Side-chain replacements in a minibinder for a SpoIIAA-like protein

The target, a SpoIIAA-like sequence from Ohtaekwangia: MITRLHTVEGITLDFDSSVPYLLATYTGYATSQDFRSHCEFGITCVRQKVAEHGKVAWLTDLRKSEIFMEDDVKWTNEYWNVQVYESGLRYFALVMAENIFAAMNVEEFMEEHKRRKEPLVIKLFSDMESAAAWCREMLAV

The starting binder, 67 residues long: SKEEEKERKLERLSEAAEAQLKQIEKMEELIKEIGDKKEKEILKKILEEIKEARAEVVKESEELKKQ

The site on the target ran from a polar patch around Glu9, Tyr29, Thr31, Ser32 and Asp34, across a loop bearing Glu66, Ile67 and Met69, to the hydrophobic helical residues Ile100, Phe101 and Met104, with Glu70 and Glu108 nearby. The starting binder laid its first helix along this stretch, while Ile50 on its second helix met target Ile100 and Phe101.

Every structure and outcome here was computed, and nothing was measured. Each mutant was built on the best design so far, the incumbent, and compared with it. Replacements always refer to binder residues.

1. Arg8 to Ala and Glu11 to Asp, early in the first helix, decreased predicted affinity sharply. Arg8 had grazed target Glu9 and Glu11 had rested on target Thr31, but neither shorter side chain kept a steady contact. Binder Arg12 also lost its packing and backbone hydrogen bond with target Tyr29, suggesting that this end of the helix had loosened.

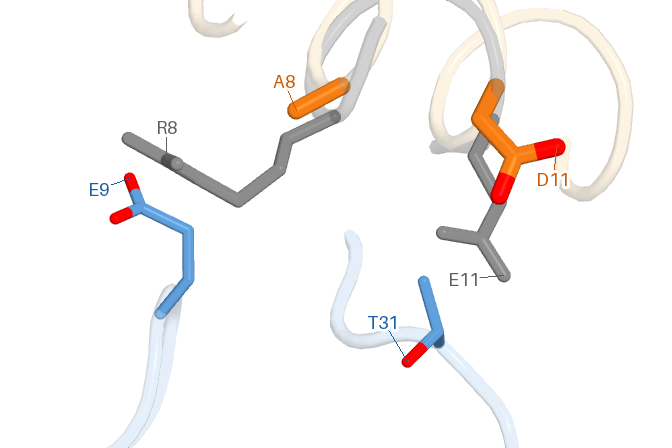
Arg8 to Ala and Glu11 to Asp near target Glu9 and Thr31, with old side chains in gray, new ones in orange and target residues in blue. The close-ups each come from a single predicted structure, whose polar contacts are dashed; the text counts only contacts that most of the models share.

2. Arg12 to Met and Gln20 to Ile in the first helix, with Ile50 to Leu in the second, brought a large decrease in predicted affinity. The binder could no longer be placed reliably. Methionine could not reproduce the salt bridge from Arg12 to target Glu9, but the residues facing target Ile67, Ile100 and Phe101 had changed too, so the cause was unresolved.

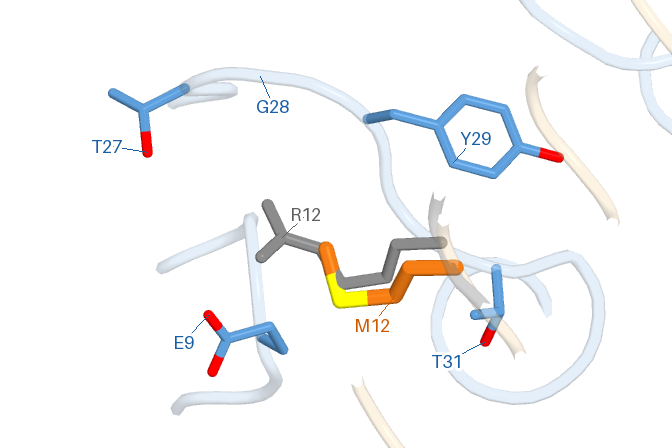
Arg12 to Met beside target Glu9, Tyr29 and Thr31.

3. Ile34 to Glu, in the loop between the helices, increased predicted affinity, and this mutant became the incumbent. Neither residue touched the target steadily. Binder Gln23 traded its hydrogen bond to the backbone of target Phe101 for one to target Glu70, and binder Ile24 settled against Phe101, while binder Glu11 and Arg12 lost some contact. The effect was presumably indirect, perhaps through how the helices sat.

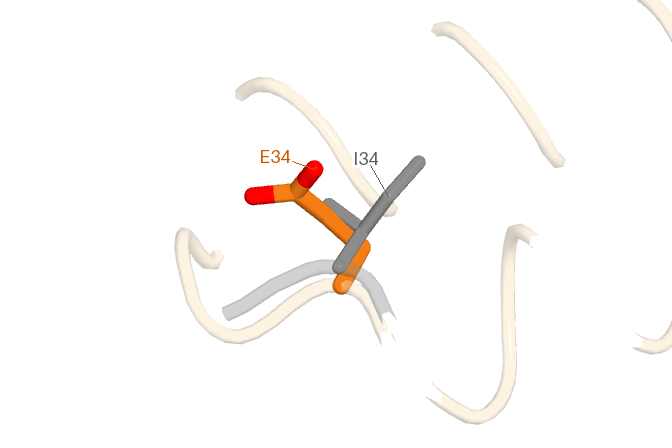
Ile34 to Glu, with no target residue close enough to draw.

4. With Glu15 to Met and Gln20 to Glu, both in the first helix, predicted affinity decreased steeply. No dependable binding arrangement emerged. Glu15 had hydrogen-bonded to target Tyr29 and the Ser32 backbone, a role methionine suits poorly. Gln20 had hydrogen-bonded to target Glu66, which a glutamate would tend to repel. Either replacement could have been responsible.

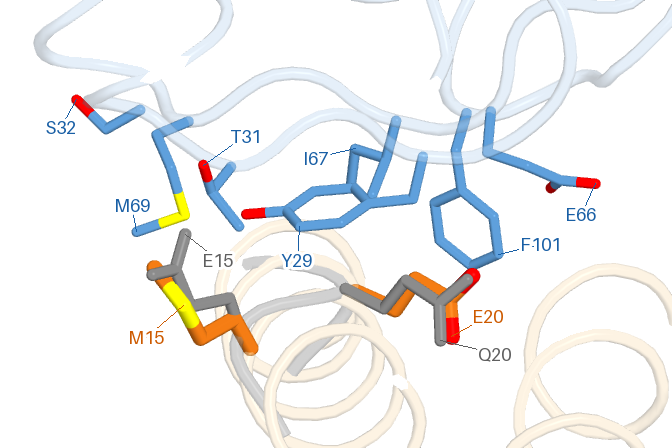
Glu15 to Met and Gln20 to Glu among target Tyr29, Ser32, Glu66, Ile67 and Phe101.

5. Glu15 to Arg and Gln23 to Ser in the first helix, plus Ile50 to Ala in the second, decreased predicted affinity. Arg15 lay against target Met69, abandoning the hydrogen bonds to target Tyr29 and Ser32. Ser23 and Ala50 both kept target Phe101, but the former lost target Ile67 and Glu70, and the latter Ile100. New hydrophobic packing by binder Met27 and Ile46 apparently did not compensate.

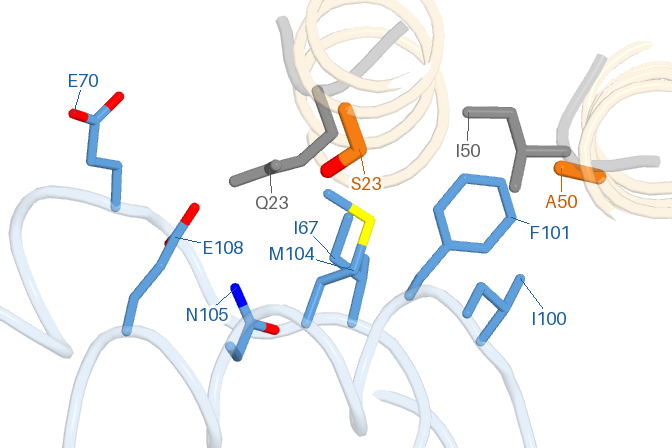
Gln23 to Ser and Ile50 to Ala near target Ile67, Glu70, Ile100 and Phe101.

6. Arg12 to Phe and Ile24 to Thr, both in the first helix, caused a large decrease in predicted affinity. The binder's position became uncertain. Phenylalanine offered no charge to pair with target Glu9, and threonine put a smaller, more polar group where Ile24 had met target Phe101. Both were plausible costs.

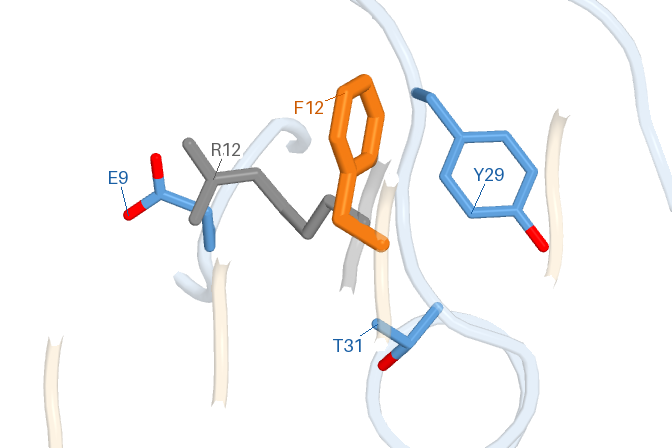
Arg12 to Phe beside target Glu9, Tyr29 and Thr31.

7. After Glu15 to Gln, Gln20 to Met and Ile24 to Val, all in the first helix, predicted affinity decreased. Gln15 still bonded to the backbone of target Ser32 but let go of Tyr29. Met20 lay on target Tyr29 and Ile67, giving up Glu66 and Phe101, and Val24 no longer held Phe101 either. Weaker coverage of that ring may have outweighed packing gained earlier in the helix.

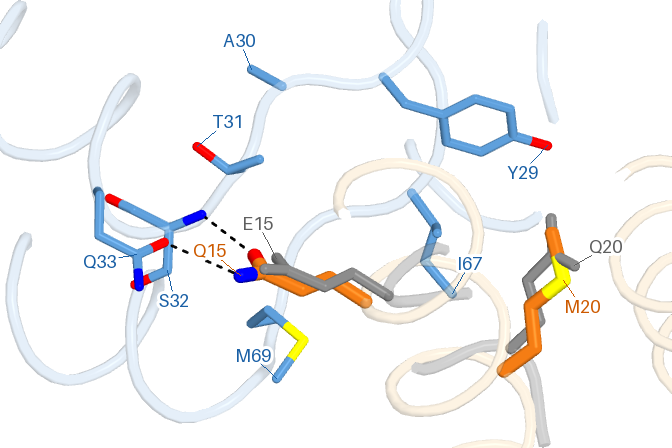
Glu15 to Gln and Gln20 to Met near target Tyr29, Thr31, Ser32 and Ile67.

8. Arg12 to Lys, alone in the first helix, decreased predicted affinity. Lysine kept both the salt bridge to target Glu9 and the packing on target Tyr29, so the local contacts did not explain the result. Farther along, binder Ile24 left target Phe101 and binder Gln23 switched from target Glu70 back to the Phe101 backbone, hinting at a small shift of the helix.

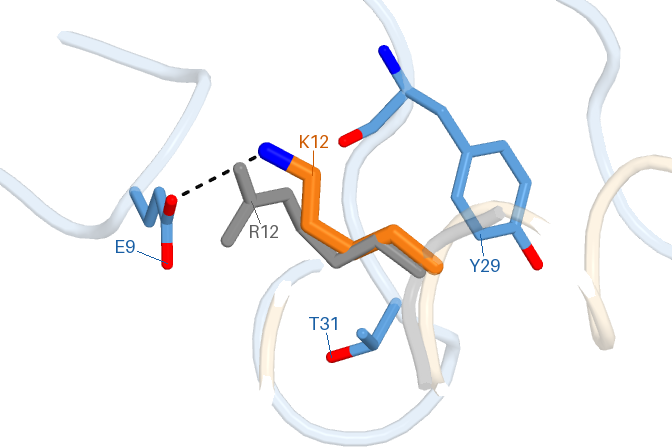
Arg12 to Lys with target Glu9, Tyr29 and Thr31.

9. Gln23 to Ser in the first helix and Ile50 to Gln in the second increased predicted affinity, and both were carried forward. Ser23 touched only target Phe101, while Gln50 preserved the packing on target Ile100 and Phe101, which glutamine's methylene groups can supply. Binder Glu15 lost its bond to the target Ser32 backbone, and no new contact accounted for the gain. Ser23 had also appeared in mutant 5, so that decrease probably owed more to Arg15 or Ala50.

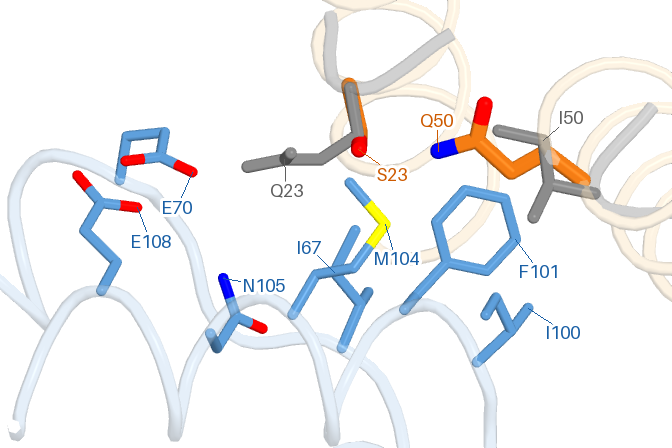
Gln23 to Ser and Ile50 to Gln near target Ile100, Phe101 and Met104.

10. Glu49 to Asp, in the second helix, left predicted affinity about the same, and the incumbent stayed. Glutamate had packed against target Ile100, whereas the shorter aspartate only brushed it. That contact seemed to contribute little.

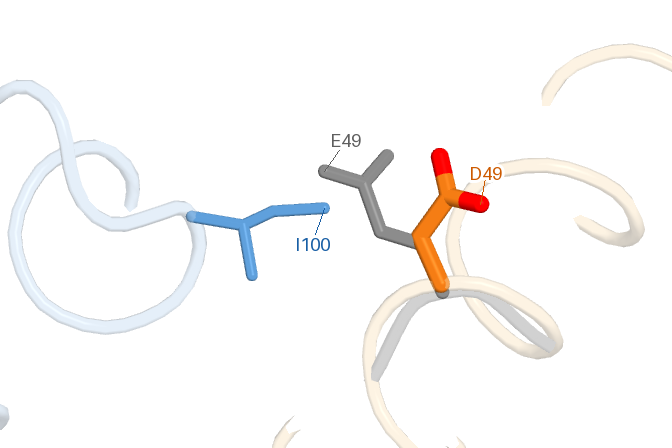
Glu49 to Asp beside target Ile100.

11. Ile24 to Ala and Lys26 to Thr, in the first helix, decreased predicted affinity substantially. Ala24 fell short of target Phe101, and Thr26 lost lysine's marginal contact with target Glu70. Binder Gln20 also lost its bond to target Glu66, and binder Gln50 slipped off target Ile100. The missing isoleucine bulk was a likely cause, though threonine is also a poor helix former.

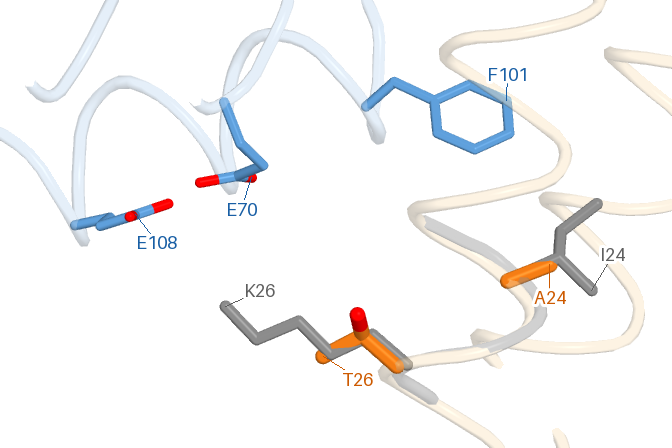
Ile24 to Ala and Lys26 to Thr near target Glu70, Phe101 and Glu108.

12. Predicted affinity decreased with Arg54 to Tyr, in the second helix. Both side chains merely skimmed target Phe101, so the added ring found no real aromatic packing. The contacts left the decrease unexplained, although losing a positive charge against an acidic target may have mattered.

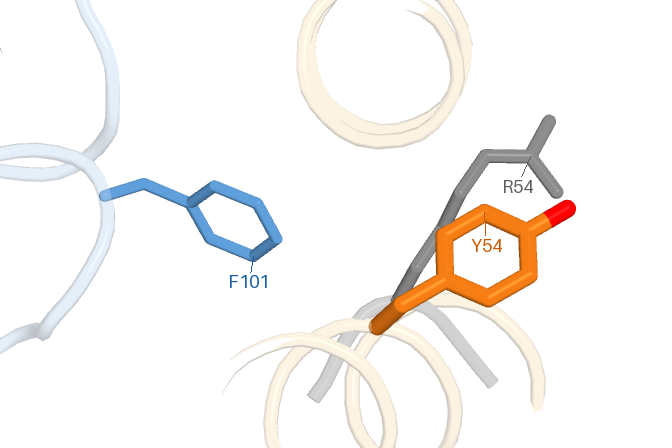
Arg54 to Tyr beside target Phe101.

13. Lys22 to Ala and Lys26 to Ala in the first helix, with Glu49 to Lys in the second, made no appreciable difference to predicted affinity and were not kept. Lys22 had no steady target partner, Lys26 had only grazed target Glu70, and Lys49 packed on target Ile100 as glutamate had. Lys26 thus looked dispensable, pointing to Ala24, or threonine specifically, in mutant 11.

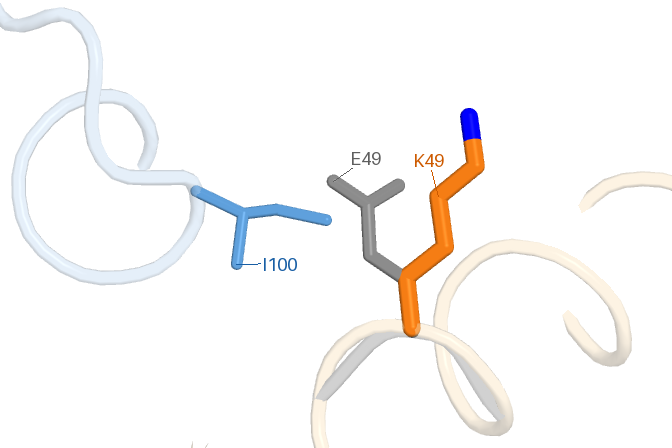
Glu49 to Lys beside target Ile100.

14. Glu48 to Ala, in the second helix, left predicted affinity essentially unchanged, so the incumbent remained. Neither side chain engaged the target, consistent with a tolerant position outside the interface.

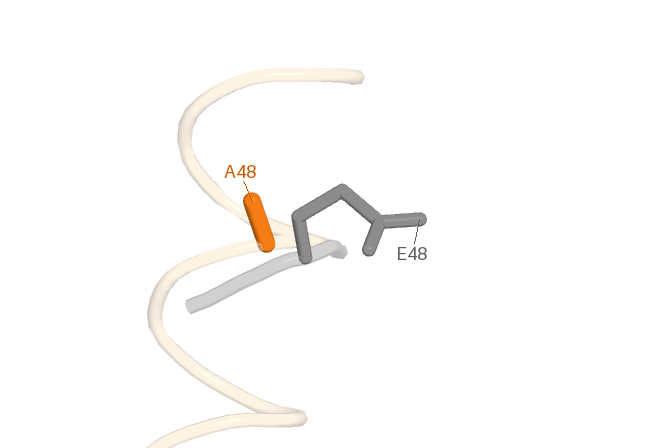
Glu48 to Ala, with no target residue close enough to draw.

15. Ala16 to Gln and Ala17 to Leu in the first helix, with Lys37 to Gly in the loop, increased predicted affinity, giving a new incumbent. Gln16 kept alanine's packing on target Tyr29 and reached target Glu66, taking over the hydrogen bond from binder Gln20. Binder Glu15 regained the target Ser32 backbone. Leu17 and Gly37 made no steady target contact but could have affected the fold, so Gln16 could not be credited alone.

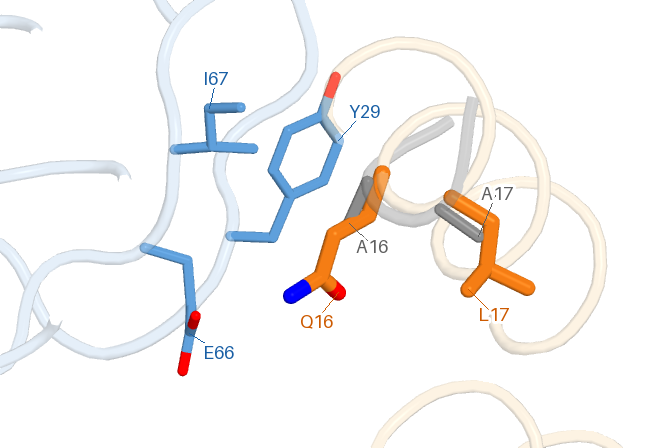
Ala16 to Gln and Ala17 to Leu near target Tyr29, Glu66 and Ile67.

16. Arg12 to Lys in the first helix, with Ser61 to Arg and Glu63 to Asp in the second, held predicted affinity roughly level and did not displace the incumbent. Lys12 kept the salt bridge to target Glu9 and the bond to the Tyr29 backbone, but lacked arginine's salt bridge to target Asp34. Binder Gln16 lost target Glu66, and positions 61 and 63 stayed off the interface. Set beside mutant 8, this suggested that lysine's cost depended on the surrounding sequence.

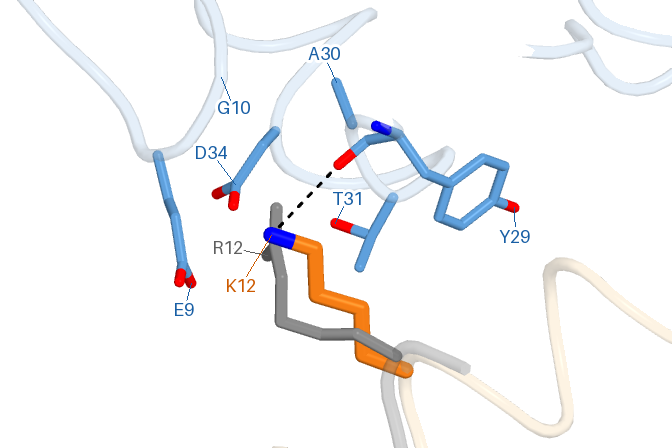
Arg12 to Lys near target Glu9, Tyr29, Thr31 and Asp34.

17. Glu4 to Gln and Leu30 to Lys, toward opposite ends of the first helix, produced no real change in predicted affinity and were not adopted. Neither position contacted the target steadily before or after.

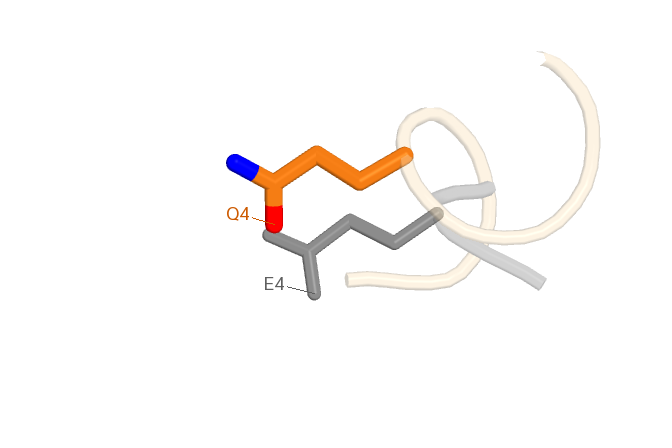
Glu4 to Gln, with no target residue close enough to draw.

The best design overall was mutant 15: SKEEEKERKLERLSEQLEAQLKSIEKMEELIKEEGDGKEKEILKKILEEQKEARAEVVKESEELKKQ

It carried Ala16 to Gln, Ala17 to Leu, Gln23 to Ser, Ile34 to Glu, Lys37 to Gly and Ile50 to Gln. Its predicted affinity was far higher than that of the starting binder, and its interface was modelled with confidence.

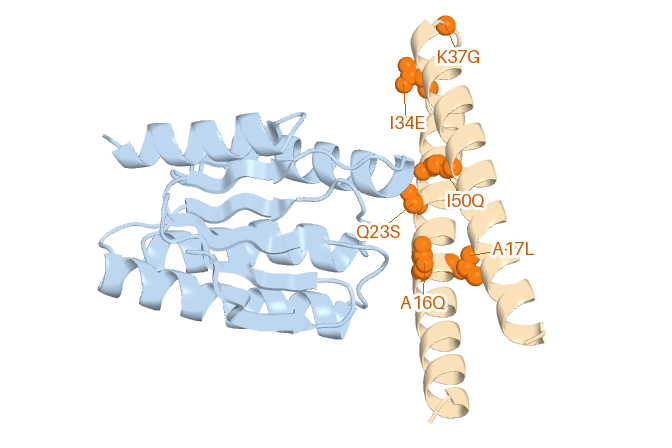
The final complex, with the target in pale blue, the binder in pale orange and side chains that differ from the start as orange spheres.

At the polar end of the site, the predictions favored a positive residue at binder position 12, preferably arginine, which paired with target Glu9 and Asp34. They also favored Glu15 for hydrogen bonds to target Tyr29 and the Ser32 backbone. In the middle, the best design used Gln16 to reach target Glu66 and Gln20 to pack on target Ile67 and Phe101.

At the hydrophobic end, the predictions favored surrounding target Phe101, with a small Ser23, a full-sized Ile24 and a Gln50 long enough to reach target Ile100 and Met104 as well. Binder position 49 tolerated either charge, and Lys26 appeared optional despite its salt bridges to target Glu70 and Glu108 in the final model.

The changes to avoid, on these predictions, were hydrophobic residues at binder position 12, smaller ones at 24, tyrosine at 54, shortening Arg8 and Glu11 together, and replacing Glu15 or Gln20. Most were tried only in combination, so their individual costs remained uncertain.